# Nanobody mutations against a Chloroflexus ATPase domain protein

The target is a histidine kinase/HSP90-like ATPase domain-containing protein from Chloroflexus.

Target sequence: MKHIQTQKITVSNDADLILLRQILRQSTRTMGFSPAKQARITAAISEVLRACIAHFCTNDVSIHCEDNNHTHALVIECDTDGETYHRVANQPSVQTAYQLIDDVKVKSSPFGYHIEFRIGVA

Starting nanobody, numbered sequentially along the chain: QLQLVESGGGLVQAGGSMRLSCAASRNVDNDYTGWHRQAPGKQRELVAKIQREVTEYADSVKGRFTISRDNTKNTVYLQMNSLKVEDTAVYYCAAQKFLSTLDYWGQGTQVTVSS

Backbone model:
């Protein structure tokens, strides 16, 4: 099976982070990512969210796939507040995590920042 | 799509109170909703936001303003107490669709606080 159902999770503590890792591993495996990419995606997204939790923030996260034309990608979206984004984004481990992802888009919103991670299966 | 209509603004004396309403065209319980304001010659600033049961406020209004929601009416309220002249601004209702880049703004309502 190459598609996943959209999953939404709130990540505010270590237990939520464990669940997030499980969802990411299951989603990347179901979509057919290589084992190396499965590990890379899980580690990268997990580190970003771990850093946010260390600053006592709650993060709303969506995990879904997009399959249009010849594109097959995992899409992870996060809503975070503005202060937490700036503090987290400057950490070396978070910078490294962003570099492991194909496409990271950050957009300001009325209430903080929306972050989109997009990773193609191929 | 989502339409937001503010009401309740007007003239009020310093120390007074006023309640703003923001009627949404659909349920916004899961969305981020709230209020910004813009005083003449200044940048728009966040005043208060609410998503489900979580609220946040700008430091300048903490203890004086309260954001709340009535999900049966799809309406978000801003109760403003102990108003100061510096609270004079156009107040905008805003929403961001949950986990999305889609955002929406009302047209604004004027609040004028006279000394």

All structures and binding effects described here are computed, not measured.

1. What do L99N and S100H do in the nanobody's CDR3? The pair ranks lower than the starting design, which remains the baseline. A hydrophobic leucine becomes a polar amide, and a small serine becomes a bulkier ring. Neither design can be placed reliably on the target, so no particular contact explains the drop.

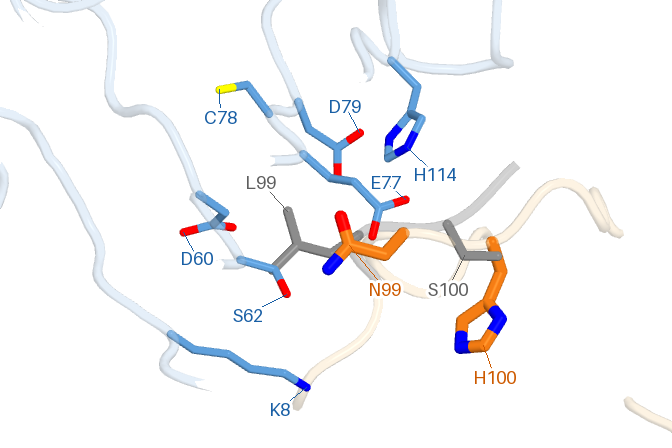
L99N and S100H near target Lys8, Asp60 and Asp79, with old side chains in gray, new ones in orange and target residues in blue. Throughout, dashed lines are the polar contacts of just the one model drawn; the text follows the consensus of the predictions, so the two can differ.

2. How does Q96L fare on its own? Computed binding goes down, and the baseline stays. This CDR3 mutation trades an amide that can make hydrogen bonds for a hydrocarbon of similar size. The binding geometry is uncertain before and after, leaving the cause open.

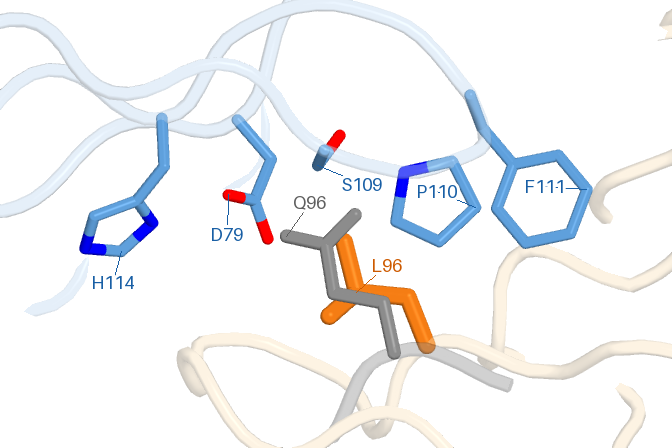
Q96L with target Asp79, Ser109, Pro110, Phe111 and His114.

3. What if Y32W in CDR1 is combined with L99E and T101L in CDR3? The calculation disfavors the combination. It enlarges an aromatic ring, puts a negative charge in place of a leucine and removes a threonine hydroxyl. With no dependable model of the complex, these effects cannot be separated.

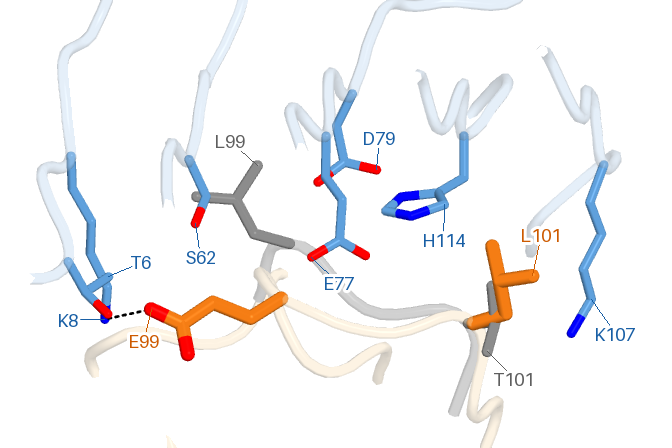
L99E and T101L with target residues including Lys8, Glu77, Asp79 and His114.

4. How do Y32S and T33F in CDR1 work alongside L99R in CDR3? This variant is predicted to bind worse than the start. CDR1 loses a ring at position 32 and gains one next door, while position 99 becomes positively charged. Neither charge at 99 has been part of an improvement, though the accompanying mutations and unresolved geometry prevent a firm explanation.

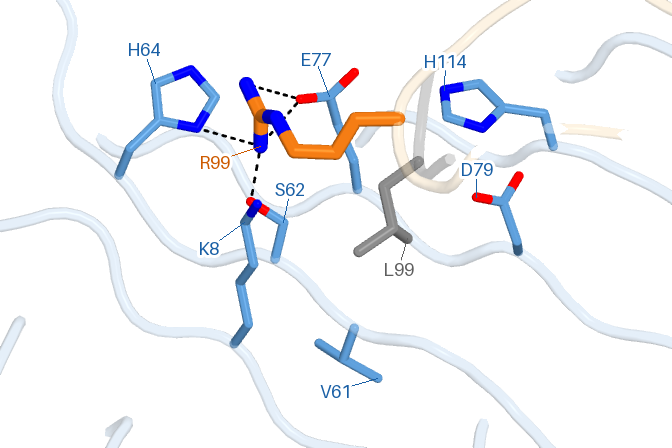
L99R with target residues including Ser62, Glu77 and Asp79.

5. What comes of the conservative pair Y32F and L99I? It also ranks lower. The CDR1 ring loses only its hydroxyl, and the CDR3 side chain stays hydrophobic but branches closer to the backbone. Either detail could matter, but the placement is too uncertain to tell.

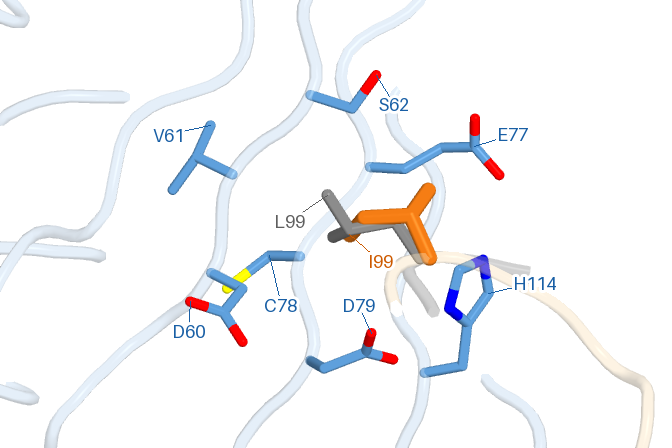
L99I with target residues including Asp60, Val61, Cys78 and Asp79.

6. What happens with K49F in CDR2 plus A94R and T101Q in CDR3? Together they are predicted to destabilize the complex, so the starting design is still the baseline. A lysine gives way to an aromatic ring, a small alanine to a long charged chain, and a threonine to a longer amide. Again, there are no trustworthy contacts to account for the result.

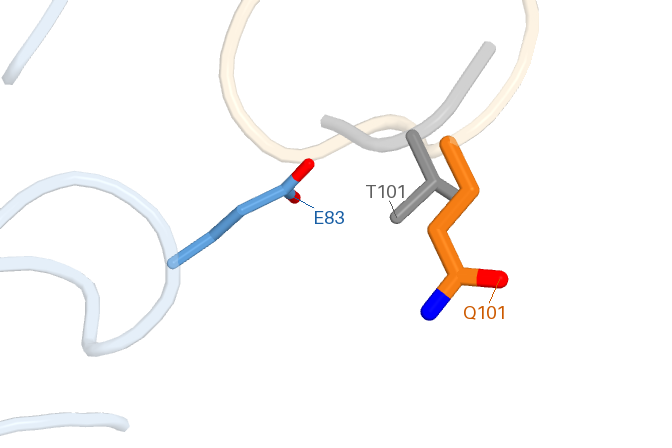
T101Q and target Glu83, with the old binder laid onto the new pose.

7. What does the single CDR1 mutation T33M do? Computed binding goes up, and this variant becomes the baseline. The nanobody now takes a defined position on the target, although its Met33 only grazes target Phe111. So light a contact hardly explains the gain. Replacing a short, branched, polar residue with a flexible hydrophobic one may instead help arrange the nanobody's own binding surface.

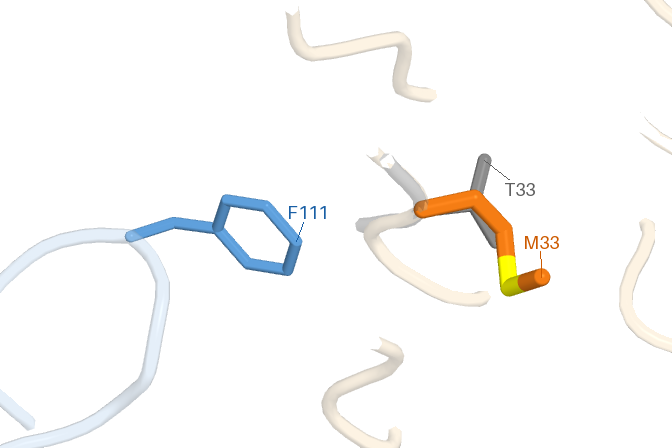
T33M beside target Phe111.

8. How does this baseline respond to Q96L and F98P in CDR3? The pair is predicted to bind better, and both mutations are carried forward. Binder Gln96 hydrogen-bonds to target Asp79 and Ser109 and rests against Ser109 and Phe111; Leu96 keeps only the Phe111 contact, which suits its nonpolar side chain. Binder Pro98 lies against target Asp60, as Phe98 does, and may stiffen the loop. Elsewhere, binder Gln51 gains a hydrogen bond to target Asp60, binder Ala94 meets target Phe111, and binder Tyr32 loses its hydrogen bond to target Asp79. Since Q96L alone ranks lower in trial 2, its value may depend on Met33 or Pro98, or the proline may outweigh its cost.

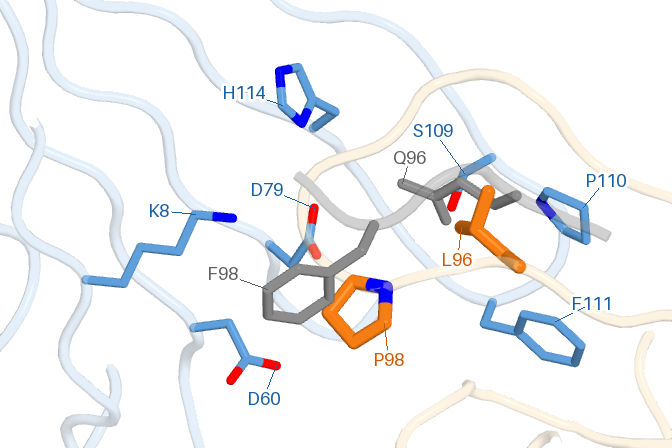
Q96L and F98P with target residues including Asp60, Asp79, Ser109 and Phe111.

9. What follows from Y32K in CDR1 with A94M and P98H in CDR3? The variant ranks far lower and is dropped. In the baseline, binder Tyr32 hydrogen-bonds to target Asp60 and leans on Asp79 and Phe111, while binder Ala94 and Pro98 touch target Phe111 and Asp60, respectively. The variant has no reliable placement. Loss of the aromatic ring, crowding at position 94 and a looser loop are all plausible causes, and none is isolated.

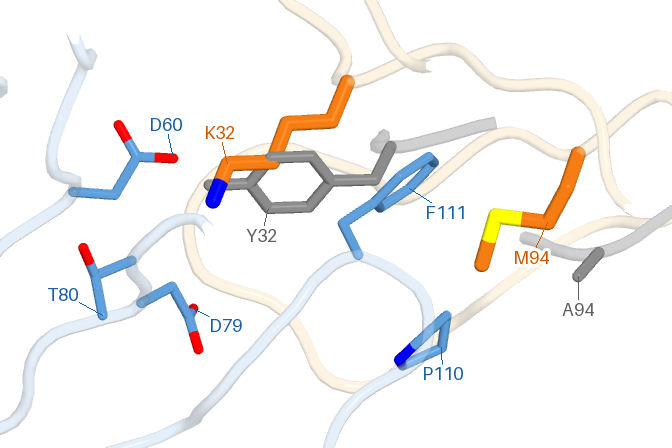
Y32K and A94M with target residues including Asp60, Asp79 and Phe111.

10. What is the effect of D29G in CDR1? Computed binding falls sharply, so Asp29 stays. This binder residue has no persistent contact with the target, yet the variant no longer settles into a clear position. The contacts do not explain this. Glycine allows much more backbone freedom, so it may unsettle the loop that presents binder Tyr32.

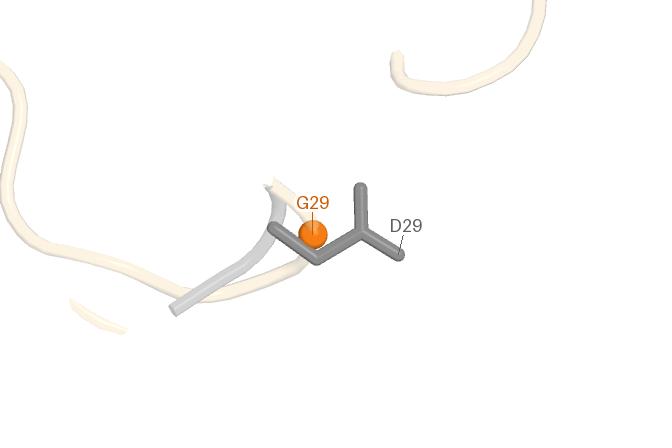
D29G, with no target residue close enough to be drawn.

11. Does Q51L in CDR2 change anything? The ranking is about the same, and the baseline keeps Gln51. That glutamine hydrogen-bonds to target Asp60, whereas leucine only brushes it, and the bond from binder Tyr32 to the same aspartate disappears too. These bonds appear to add little net stability, perhaps because water can satisfy the same groups.

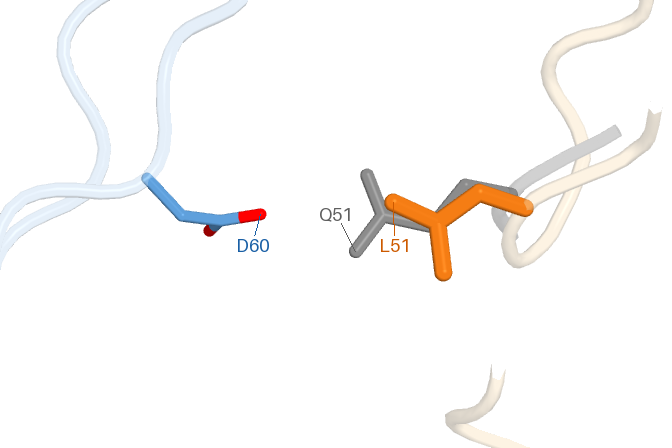
Q51L beside target Asp60.

12. What about V54T, also in CDR2? Predicted binding is essentially unchanged, and the mutation is not kept. Threonine has nearly the shape of valine, with a hydroxyl in place of a methyl group. Neither residue holds a contact with the target, which fits the neutral result.

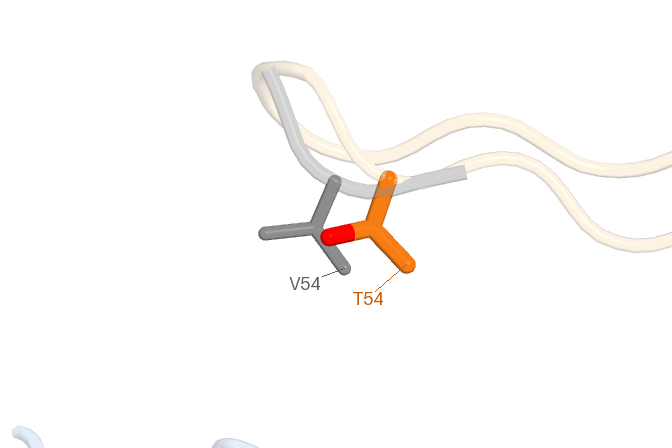
V54T, with no target residue near enough to show.

13. How does N30D in CDR1 fare? It is favored by the calculation and joins the baseline. The mutation adds a negative charge with little change in shape. Neither Asn30 nor Asp30 of the binder steadily touches the target, so the gain is presumably indirect, through loop conformation or longer-range electrostatics.

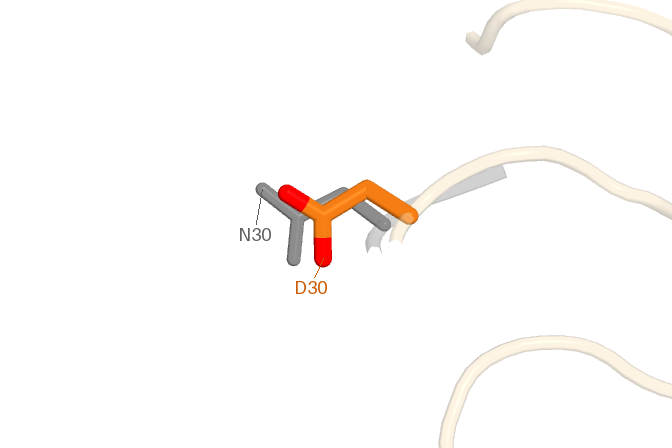
N30D, with no target residue within drawing distance.

14. What does L99Q do as a single CDR3 mutation? It is predicted to destabilize the complex severely, and Leu99 is retained. Binder Leu99 nestles against the target's strands at Lys8, Asp60, Val61, Ser62, Glu77, Cys78 and Asp79, and makes a backbone hydrogen bond to Asp79. With glutamine, no dependable binding geometry remains. Although many of these target residues are polar or charged, their backbones and side-chain carbons probably form a seat where an amide is costly to bury.

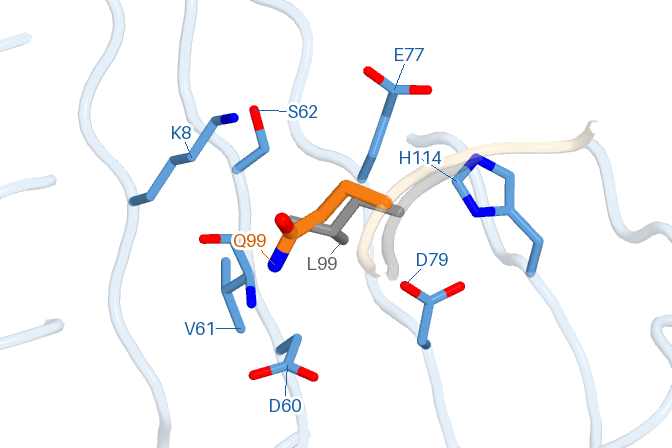
L99Q with target residues including Lys8, Val61, Ser62, Glu77 and Asp79.

15. How does a ring at that position, L99H, compare with the baseline? It ranks far lower as well. The leucine's broad contact with the target strands again gives way to an uncertain placement. Histidine is flat and polar, and likely fits poorly where a branched hydrocarbon sits. These single mutations support keeping binder Leu99, and agree with the early trials that replace it alongside other residues.

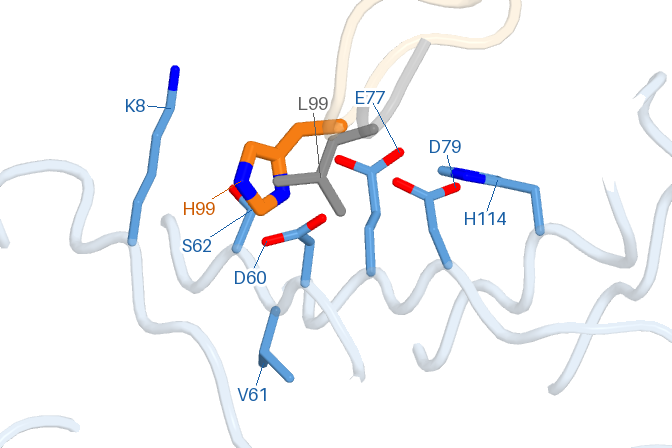
L99H with target residues including Asp60, Ser62, Glu77 and His114.

16. What happens when D31W in CDR1 accompanies Q51L and T55L in CDR2? The set is predicted to stabilize the complex and becomes the baseline. Binder position 51 again exchanges a hydrogen bond to target Asp60 for a glancing touch, while positions 31 and 55 have no lasting target contact before or after. All three become more hydrophobic, but the contacts do not explain the gain. Q51L alone is neutral in trial 11, which suggests a role for the other mutations or the combination without singling one out.

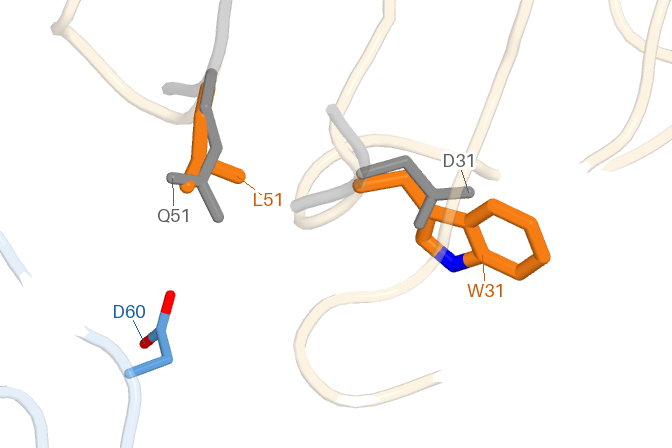
Q51L and D31W with target Asp60.

17. What results from R52H in CDR2 with A94I and L96F in CDR3? The variant is predicted to bind far worse, and the baseline stands. Binder Arg52 forms a salt bridge with target Asp60, which a shorter, mostly neutral histidine is unlikely to preserve. Binder Ala94 and Leu96 both sit against target Phe111, so enlarging them may crowd that ring. The variant cannot be placed reliably, and either effect could be responsible.

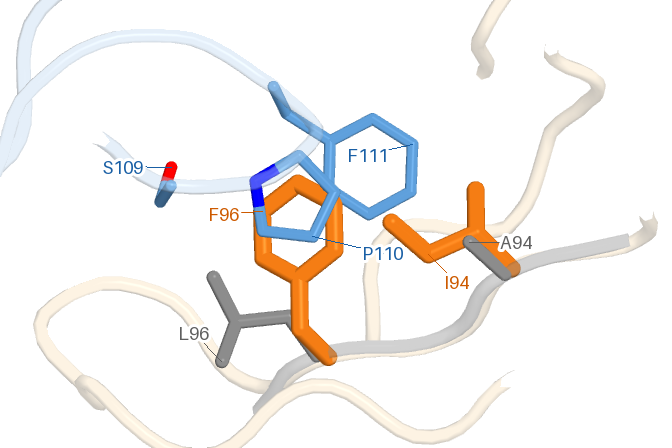
L96F and A94I with target Ser109, Pro110 and Phe111, the variant laid onto the earlier design's pose.

The best design overall comes from trial 16 and carries N30D, D31W, T33M, Q51L, T55L, Q96L and F98P. It ranks far higher than the start, and its interface is predicted with moderate confidence.

Final sequence: QLQLVESGGGLVQAGGSMRLSCAASRNVDDWYMGWHRQAPGKQRELVAKILREVLEYADSVKGRFTISRDNTKNTVYLQMNSLKVEDTAVYYCAALKPLSTLDYWGQGTQVTVSS

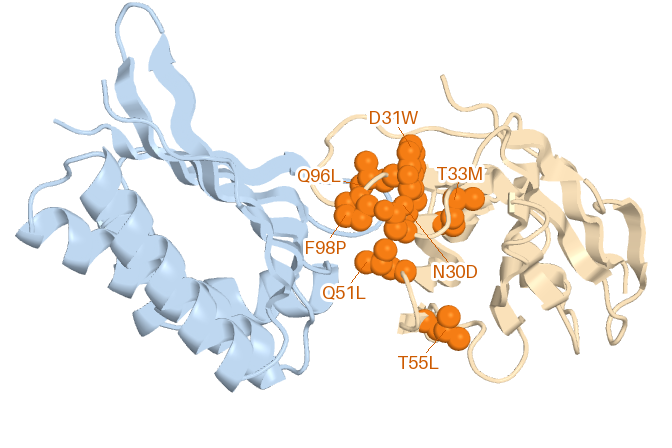
The final complex, with the target in pale blue, the binder in pale orange and side chains that differ from the start as orange spheres.

On this target, the predictions favor a leucine at binder position 99, lying across the strands around target Val61 and Cys78 with a backbone hydrogen bond to Asp79. Beside this seat, target Asp60 is met by binder Pro98 and by the positive charge of binder Arg52, while binder Thr101 rests against target His114.

They also favor close, largely nonpolar packing around the target's Pro110 and Phe111 loop. The binder surrounds target Phe111 with aromatic Tyr32, small Ala94, aliphatic Leu46 and Leu96, and Lys49, which also hydrogen-bonds to its backbone. Target Pro110 meets binder Asp103 and the framework residues Trp105 and His36, the last hydrogen-bonding to the proline's backbone. Binder Glu56 lies near the like charge of target Asp81, a possible weakness that remains untested.

The clearest changes to avoid, according to the calculation, are polar replacements for binder Leu99 and glycine at position 29. Larger residues at 94 and replacements for Tyr32 or Arg52 are disfavored too, though only tested in combinations. The hydrogen bond from binder position 51 appears dispensable, whereas Met33 and Asp30 in CDR1 are favored despite making little or no contact with the target.